# Nanobody design against Na+/H+ antiporter subunit E

The target is Na+/H+ antiporter subunit E from Nitriliruptor.

Target sequence: MPRLLTKPLRILYAVGYFLVELVLANLRLATDIAVPGRLPATKGIIRVTTAARTPAEVWVVANAISMTPGTLTLETDAEHHHLYVHTLYAQDRAAFTKQIHALESALLGAMR

Starting nanobody binder, numbered sequentially along the chain: QVQLVESGGGLVQAGGSLRLSCAASGSIFGVLIMGWYRQAPGKQRELVAAINAKGPTYYADSVKGRFTISRDNAKNTVYLQMNSLKPGDTAVYYCNLLQLAGGPVYAYWGQGTQVTVSS

In silico complex, binder last:
Amino acid sequence: MPRLLTKPLRILYAVGYFLVELVLANLRLATDIAVPGRLPATKGIIRVTTAARTPAEVWVVANAISMTPGTLTLETDAEHHHLYVHTLYAQDRAAFTKQIHALESALLGAMR
Amino acid sequence: QVQLVESGGGLVQAGGSLRLSCAASGSIFGVLIMGWYRQAPGKQRELVAAINAKGPTYYADSVKGRFTISRDNAKNTVYLQMNSLKPGDTAVYYCNLLQLAGGPVYAYWGQGTQVTVSS
């Protein structure tokens, strides 16, 4: 058969495949939320110790954190060197803190 | 790679005004913060003003009320309006851009523009 007849069928297959994968991704997300004991994506407030010391450094670090998706610096405690960060990705607190410290180190390295 | 081109520096009398411009070009994605630093001879470089891509601003205490930073996101340009200039504002002013590129933060600097305030 001519390739002209199979091309529309390939397109339909690709579209159908994409739609099925979209549905499966949503079902995986729904089961992660609904199944007790799974590690769901959760929101929370995390206290992060900061190496920022000057008001300029605190401002830069806090504002850069707030630019990352799903995060927001709620409060800074420059006197005790803490940042209070709201995140949608609190399920692995250690991994999140590590990412924030890596971002902080890069920012302070650029400033200093 | 990002390139920063500064303009607007020069000689001005005390009490006068200047407007600095910094145009960014190149691979302009993931811009976190743009700002102005200054360095006078024999002094450490200091952050004068900065602006977050979403609008929030920072000013050093020595320039609050006199300097205004603003941003034109369409042109990837940041401005520093400097009013009521004092001889102590004399310095080389550097534009800075902080970019998050998938993990590392990159810092880009302009070559600097001289601002001289005479009495």
């Amino acid at each position: 058969m001519p390739r002209l007849l199979t091309k529309p069928l390939r397109i339909l297959y690709a579209v159908g495949y994409f739609l099925v994968e979209l549905v499966l991704a949503n079902l995986r997300l729904a089961t992660d939320i609904a199944v007790p004991g799974r590690l769901p994506a959760t929101k929370g407030i995390i206290r992060v110790t900061t190496a920022a010391r000057t008001p300029a450094e605190v401002w830069v670090v806090a504002n850069a954190i707030s630019m990352t998706p799903g995060t927001l610096t709620l409060e800074t405690d420059a006197e005790h060197h803490h940042l209070y960060v709201h995140t949608l990705y609190a399920q692995d607190r250690a991994a999140f803190t590590k990412q924030i410290h890596a971002l902080e180190s890069a920012l302070l390295g650029a400033m200093r | 790679q990002v390139q920063l081109v500064e303009s607007g520096g020069g000689l001005v009398q005390a009490g006068g005004s200047l407007r600095l411009s910094c145009a960014a070009s190149g691979s302009i994605f993931g811009v976190l913060i743009m700002g102005w630093y200054r360095q006078a001879p024999g002094k450490q470089r200091e952050l004068v003003a900065a602006i977050n891509a979403k609008g929030p601003t920072y000013y050093a205490d020595s320039v609050k009320g006199r300097f205004t930073i603003s941003r034109d996101n369409a042109k990837n340009t940041v401005y520093l309006q400097m009013n009521s200039l004092k001889p102590g504002d004399t310095a080389v002013y550097y534009c800075n851009l902080l970019q998050l590129a998938g993990g590392p933060v990159y810092a880009y600097w302009g070559q600097g523009t001289q601002v001289t305030v005479s009495s």

All structures and changes in binding described here are computed, not measured.

## 1. Lys54Arg/Leu98Phe

Lys54Arg/Leu98Phe is likely to benefit binding relative to the starting design. In CDR2, arginine keeps lysine's hydrogen bond to the target's Ser66 backbone and its contact with Met67. In CDR3, Leu98 only grazes target Val60, Leu107 and Ala110, whereas the larger phenylalanine rests against the last two, plausibly filling this hydrophobic patch better.

Binder Ile33 also gains contact with target Asn63 and Ala64, and binder Arg45 hydrogen-bonds to the target's Ala110 backbone. Both substitutions carry forward, their individual effects unresolved.

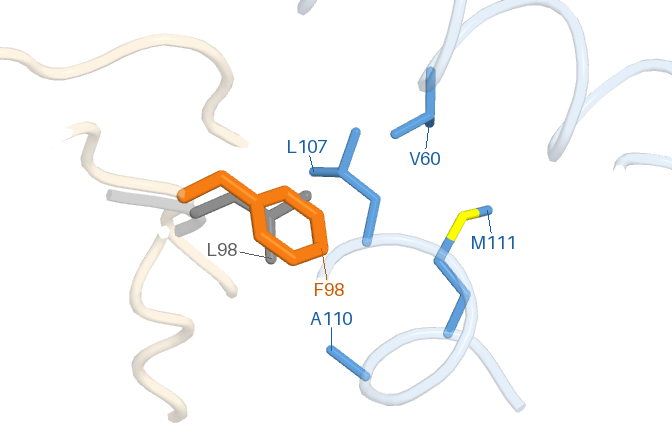
Leu98Phe beside target Val60, Leu107, Ala110 and Met111, with the old side chain gray, the new one orange and target residues blue. These views use one predicted model apiece and draw its polar contacts as dashes; the text goes by what most predictions agree on, which may be fewer bonds.

## 2. Arg54Gln/Tyr58Val/Leu100Met

The predicted outcome of Arg54Gln/Tyr58Val/Leu100Met is a large loss against the best design so far. The variant has no reliable modelled placement. In CDR2, Tyr58 normally covers target Pro55, Ala56 and Trp59, a surface valine may be too small to span. Glutamine also shortens the side chain reaching target Ser66 and Met67, while CDR3's Leu100 only brushes target Thr68.

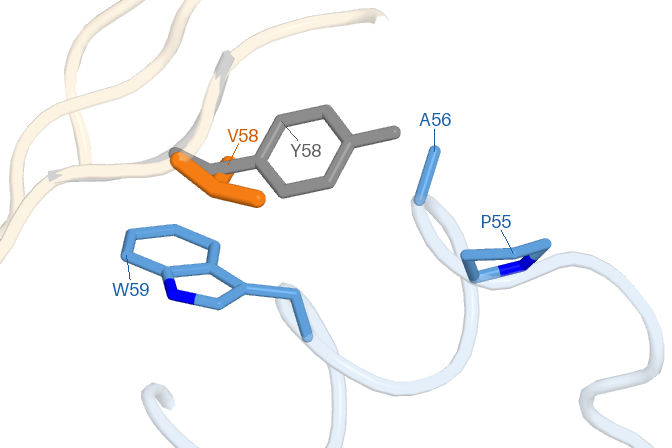
Tyr58Val overlaid on the earlier pose, with target Pro55, Ala56 and Trp59.

## 3. Tyr58Phe/Tyr106Pro

With Tyr58Phe/Tyr106Pro, the binder is predicted to fall far short of the best design so far. Its position on the target becomes uncertain. Phenylalanine keeps the ring at 58 but lacks the hydroxyl. Binder Tyr106 has no consistent target contact, though proline there could distort CDR3. Either substitution could be responsible.

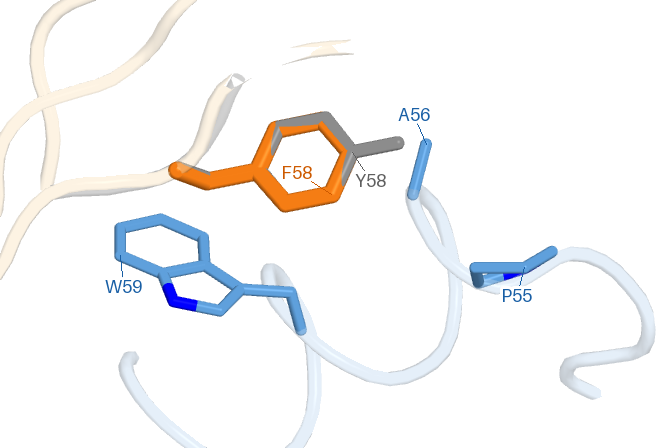
Tyr58Phe superimposed on the earlier pose, near target Pro55, Ala56 and Trp59.

## 4. Tyr58Glu

With Tyr58Glu, predicted binding drops sharply, and no dependable complex emerges. This single substitution shows that position 58 matters. Glutamate removes the aromatic face and brings a charge toward the largely nonpolar target Pro55, Ala56 and Trp59, probably a poor match.

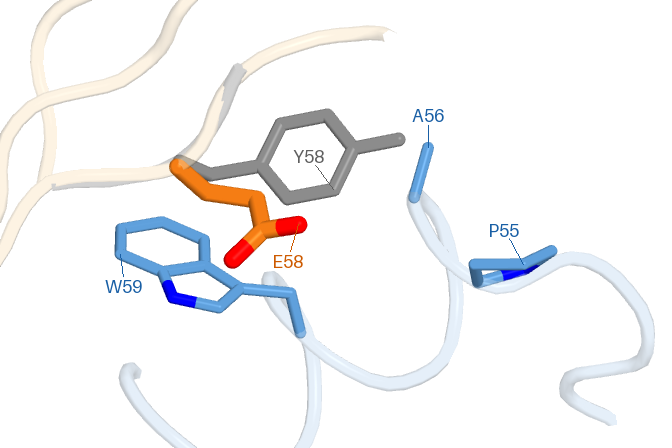
Tyr58Glu placed on the earlier pose, beside target Pro55, Ala56 and Trp59.

## 5. Phe29Ser

Phe29Ser is likely to help binding relative to the best design so far. Neither residue at this CDR1 position makes lasting contact with the target, but nearby binder Leu32 now meets target Ala64. The small serine may let the loop settle differently, although the contacts do not establish a cause. Ser29 carries forward.

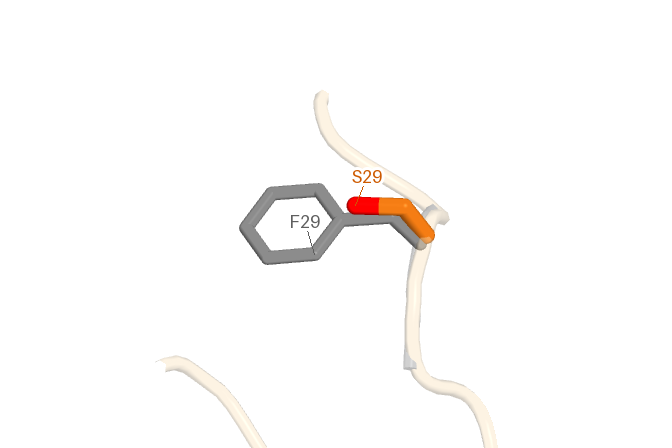
Phe29Ser with the old binder overlaid on the new pose and no target residue close enough to draw.

## 6. Tyr58Phe/Phe98Leu

For Tyr58Phe/Phe98Leu, the computed result is a large loss in target engagement. Phe58 retains tyrosine's contacts with target Pro55, Ala56 and Trp59. Leu98, however, only skims target Val60, Leu107 and Ala110, all of which Phe98 presses against.

Binder Leu32 and Ile33 lose target Ala64, and Ile33 also loses Asn63, while binder Ala107 gains target Ala110. The pattern suggests that bulk at 98 helps seat the binder, but the missing hydroxyl at 58 may also count.

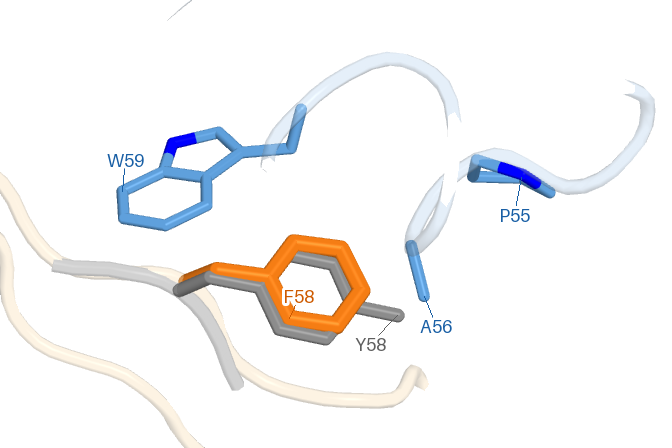
Tyr58Phe next to target Pro55, Ala56 and Trp59.

## 7. Thr57Leu/Pro104Ile

The Thr57Leu/Pro104Ile variant is expected to perform much worse than the best design so far, and it cannot be placed with confidence. In CDR2, Thr57 hydrogen-bonds to target Trp59 through its backbone, which leucine could also do in principle. CDR3's Pro104 has no stable target contact. The contacts leave the loss unexplained, though altered loop shape is possible.

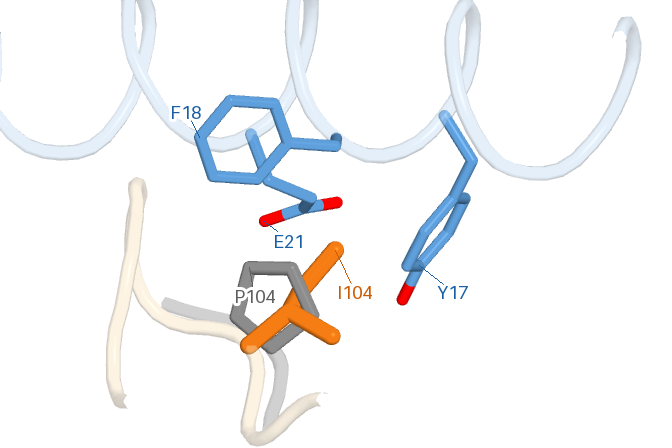
Pro104Ile overlaid on the earlier pose, with target Tyr17, Phe18 and Glu21.

## 8. Thr57Ile/Phe98Val

Modelled binding goes down steeply with Thr57Ile/Phe98Val, leaving the binding mode uncertain. Valine is probably too short to replace Phe98 against target Val60, Leu107 and Ala110. Isoleucine keeps threonine's branched shape at 57 but removes its hydroxyl, beside the backbone bond to target Trp59. Their effects cannot be separated.

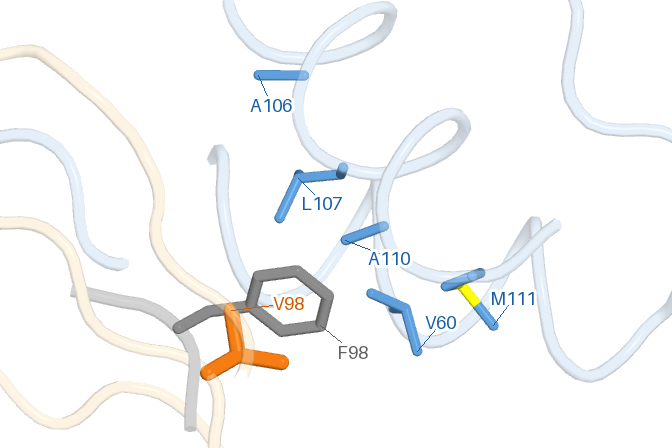
Phe98Val among target Val60, Ala106, Leu107, Ala110 and Met111.

## 9. Phe98Tyr

Phe98Tyr is likely to be strongly detrimental to binding compared with the best design so far. Tyrosine still lies against target Leu107 and Ala110, but the contact with Val60 disappears. Only a hydroxyl is added, suggesting that this hydrophobic patch has little room for it or cannot repay the cost of burying a polar group.

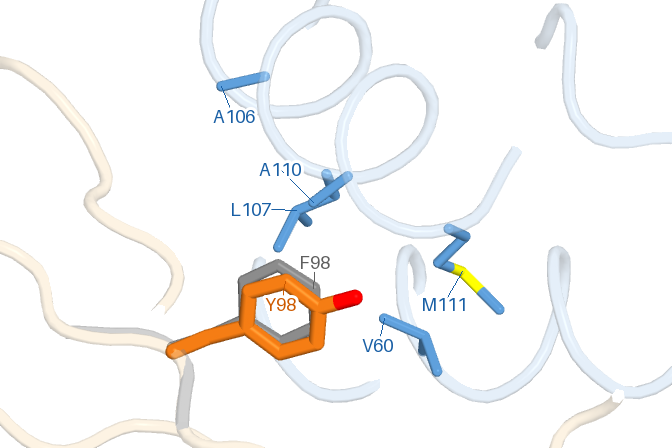
Phe98Tyr among target Val60, Ala106, Leu107, Ala110 and Met111.

## 10. Asn52Tyr/Pro56Leu

Asn52Tyr/Pro56Leu gives a large predicted loss, with no trustworthy bound arrangement. In CDR2, Asn52 sits against target Trp59 and Met67 and hydrogen-bonds to Asn63, while Pro56 lightly touches target Trp59 and Asn63. Tyrosine may crowd this space, and leucine offers no side-chain hydrogen bond to replace the one from Asn52.

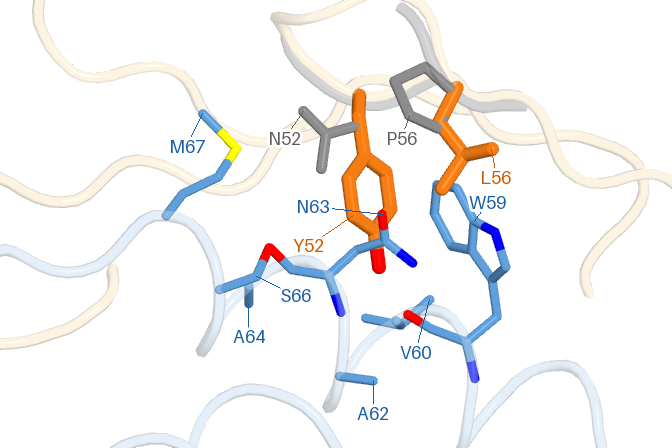
Asn52Tyr/Pro56Leu superimposed on the earlier pose, near target Trp59, Asn63, Ser66 and Met67.

## 11. Ile33Tyr/Tyr58Arg/Leu100Met

Carrying Ile33Tyr/Tyr58Arg/Leu100Met, the binder is predicted to trail the best design so far by a wide margin. No convincing complex forms in the model. CDR1's Ile33 nestles among target Trp59, Val60, Asn63 and Ala64, where tyrosine may not fit. Arginine replaces the ring at 58 with a charged chain, and methionine alters the residue now contacting target Thr68. Any of them could contribute.

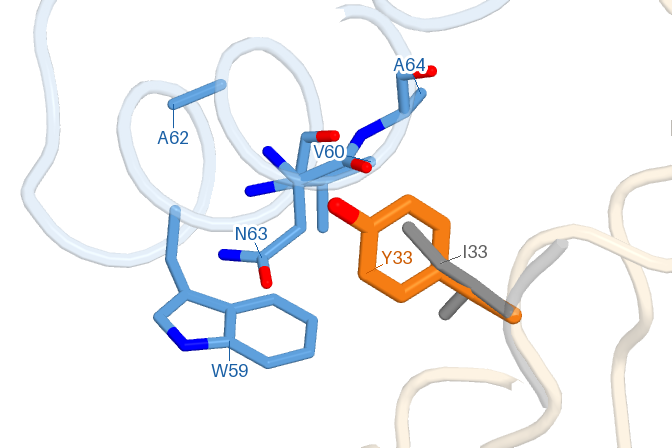
Ile33Tyr placed on the earlier pose, with target Trp59, Val60, Asn63 and Ala64.

## 12. Val31Trp/Asn52Thr

Predicted binding goes down with Val31Trp/Asn52Thr. In CDR1, tryptophan turns valine's glancing contact with target Met67 into a fuller one. Thr52 touches target Trp59, Asn63 and Met67 but lacks asparagine's hydrogen bond to Asn63.

Binder Phe98 gains target Met111, while binder Leu32, Ile33 and Val105 lose target Ala64, Asn63 and Leu103, respectively. The added packing apparently fails to offset these losses.

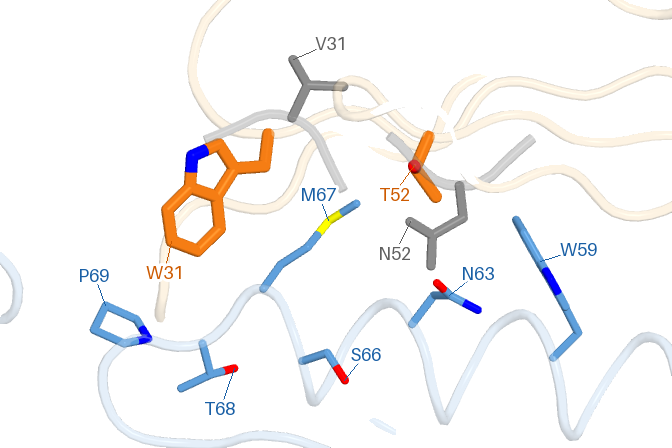
Val31Trp/Asn52Thr beside target Trp59, Asn63, Met67 and Thr68.

## 13. Met34Thr/Asn52Ser/Pro56Asn

Met34Thr/Asn52Ser/Pro56Asn is likely to improve binding over the best design so far. Ser52 keeps contact with target Met67 but gives up Trp59 and the hydrogen bond to Asn63. Asn56 now supplies a bond to Asn63, where proline made only light contact. This handover may explain why losing Asn52 is tolerated here and not in variant 12.

Neither methionine nor threonine at CDR1 position 34 steadily contacts the target. Binder Phe98 gains target Met111, and binder Tyr58 loses target Pro55. All three substitutions carry forward, with the credit belonging to the combination.

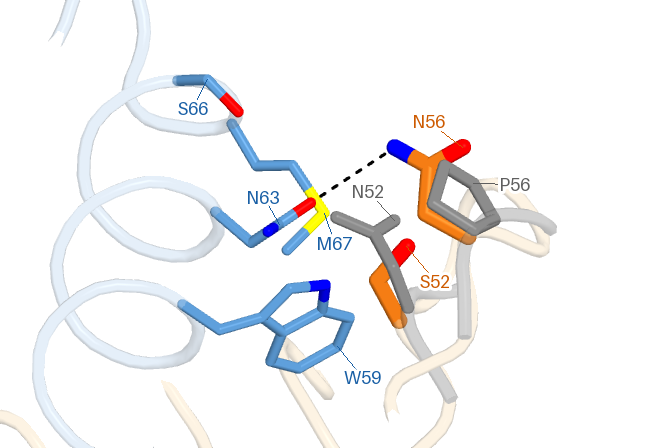
Asn52Ser/Pro56Asn beside target Trp59, Asn63, Ser66 and Met67.

## 14. Ala50Arg/Arg54Tyr/Tyr58Phe

The computed outcome of Ala50Arg/Arg54Tyr/Tyr58Phe is a severe loss, and the binder's placement is unresolved. CDR2's small Ala50 lies against target Trp59, probably leaving little space for arginine. The variant also exchanges flexible Arg54, alongside target Met67, for a rigid ring, and removes the hydroxyl from Tyr58 near target Ala56 and Trp59.

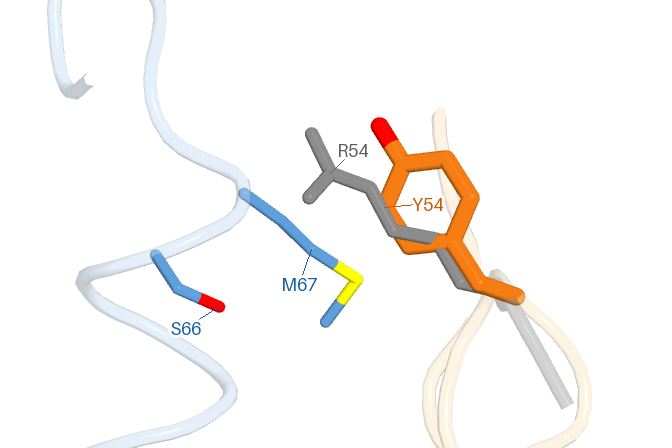
Arg54Tyr overlaid on the earlier pose, with target Ser66 and Met67.

## 15. Ile51Pro/Arg54Trp

The Ile51Pro/Arg54Trp binder is expected to underperform the best design so far by a long way, without a well-defined complex. Ile51 makes only marginal contact with target Trp59, but proline removes a backbone NH and could disrupt the strand leading into CDR2. Tryptophan may also fit less well than arginine against target Met67.

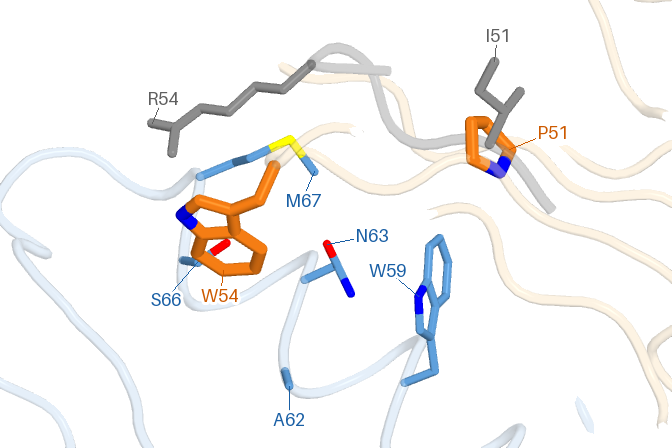
Ile51Pro/Arg54Trp superimposed on the earlier pose, near target Trp59, Asn63, Ser66 and Met67.

## 16. Ala50Leu/Ser52Lys/Asn56Tyr

With Ala50Leu/Ser52Lys/Asn56Tyr, modelled binding falls heavily and no credible docked position remains. Leucine and lysine enlarge the small residues facing target Trp59 and Met67, respectively, while tyrosine removes the amide that bonds to target Asn63. Crowding and loss of that bond are both plausible causes.

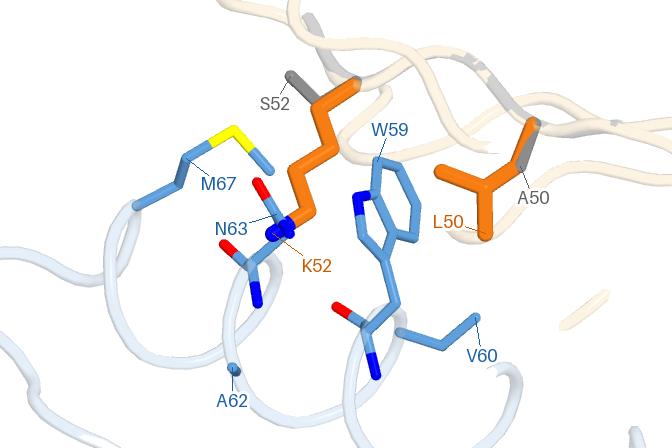
Ala50Leu/Ser52Lys placed on the earlier pose, with target Trp59, Val60, Asn63 and Met67.

## Final design

Variant 13 is the best overall, combining Phe29Ser/Met34Thr/Asn52Ser/Lys54Arg/Pro56Asn/Leu98Phe. It is predicted to bind far better than the starting design, with moderate confidence in the modelled interface.

Final sequence: QVQLVESGGGLVQAGGSLRLSCAASGSISGVLITGWYRQAPGKQRELVAAISARGNTYYADSVKGRFTISRDNAKNTVYLQMNSLKPGDTAVYYCNLFQLAGGPVYAYWGQGTQVTVSS

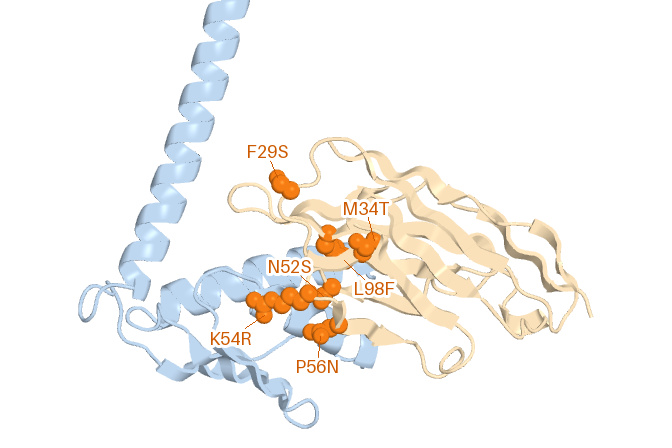
The final complex, with the target pale blue, the binder pale orange and side chains differing from the start as orange spheres.

## What the target wants from a binder

The predictions favor hydrophobic coverage of the target's helical surface. Binder Phe98 supplies a nonpolar ring against target Val60, Leu107, Ala110 and Met111, and binder Val105 meets target Leu103 and Ala106. Around target Trp59, the favored binder residues are aliphatic Ile33, small Ala50 and aromatic Tyr58. Target Met67 is covered by binder Leu32, compact Ser52 and long, flexible Arg54. From the framework, Leu47 and Tyr37 reach target Ala56 and Met111, respectively.

The best-performing designs also give target Asn63 a hydrogen-bond partner, an asparagine at binder position 52 or 56. Binder Thr57's backbone bonds to target Trp59, and binder Arg45 to the target's Ala110 backbone. Outside the interface, serine is favored over phenylalanine at binder position 29.

The clearest substitutions to avoid are Phe98Tyr and Tyr58Glu. The predictions also discourage smaller residues at binder position 98, any replacement of Tyr58 tried here, bulky residues at 33, 50 and 52, aromatics at 54, nonpolar residues at 57, and proline at 51 or 106, although these cautions rest on combined substitutions.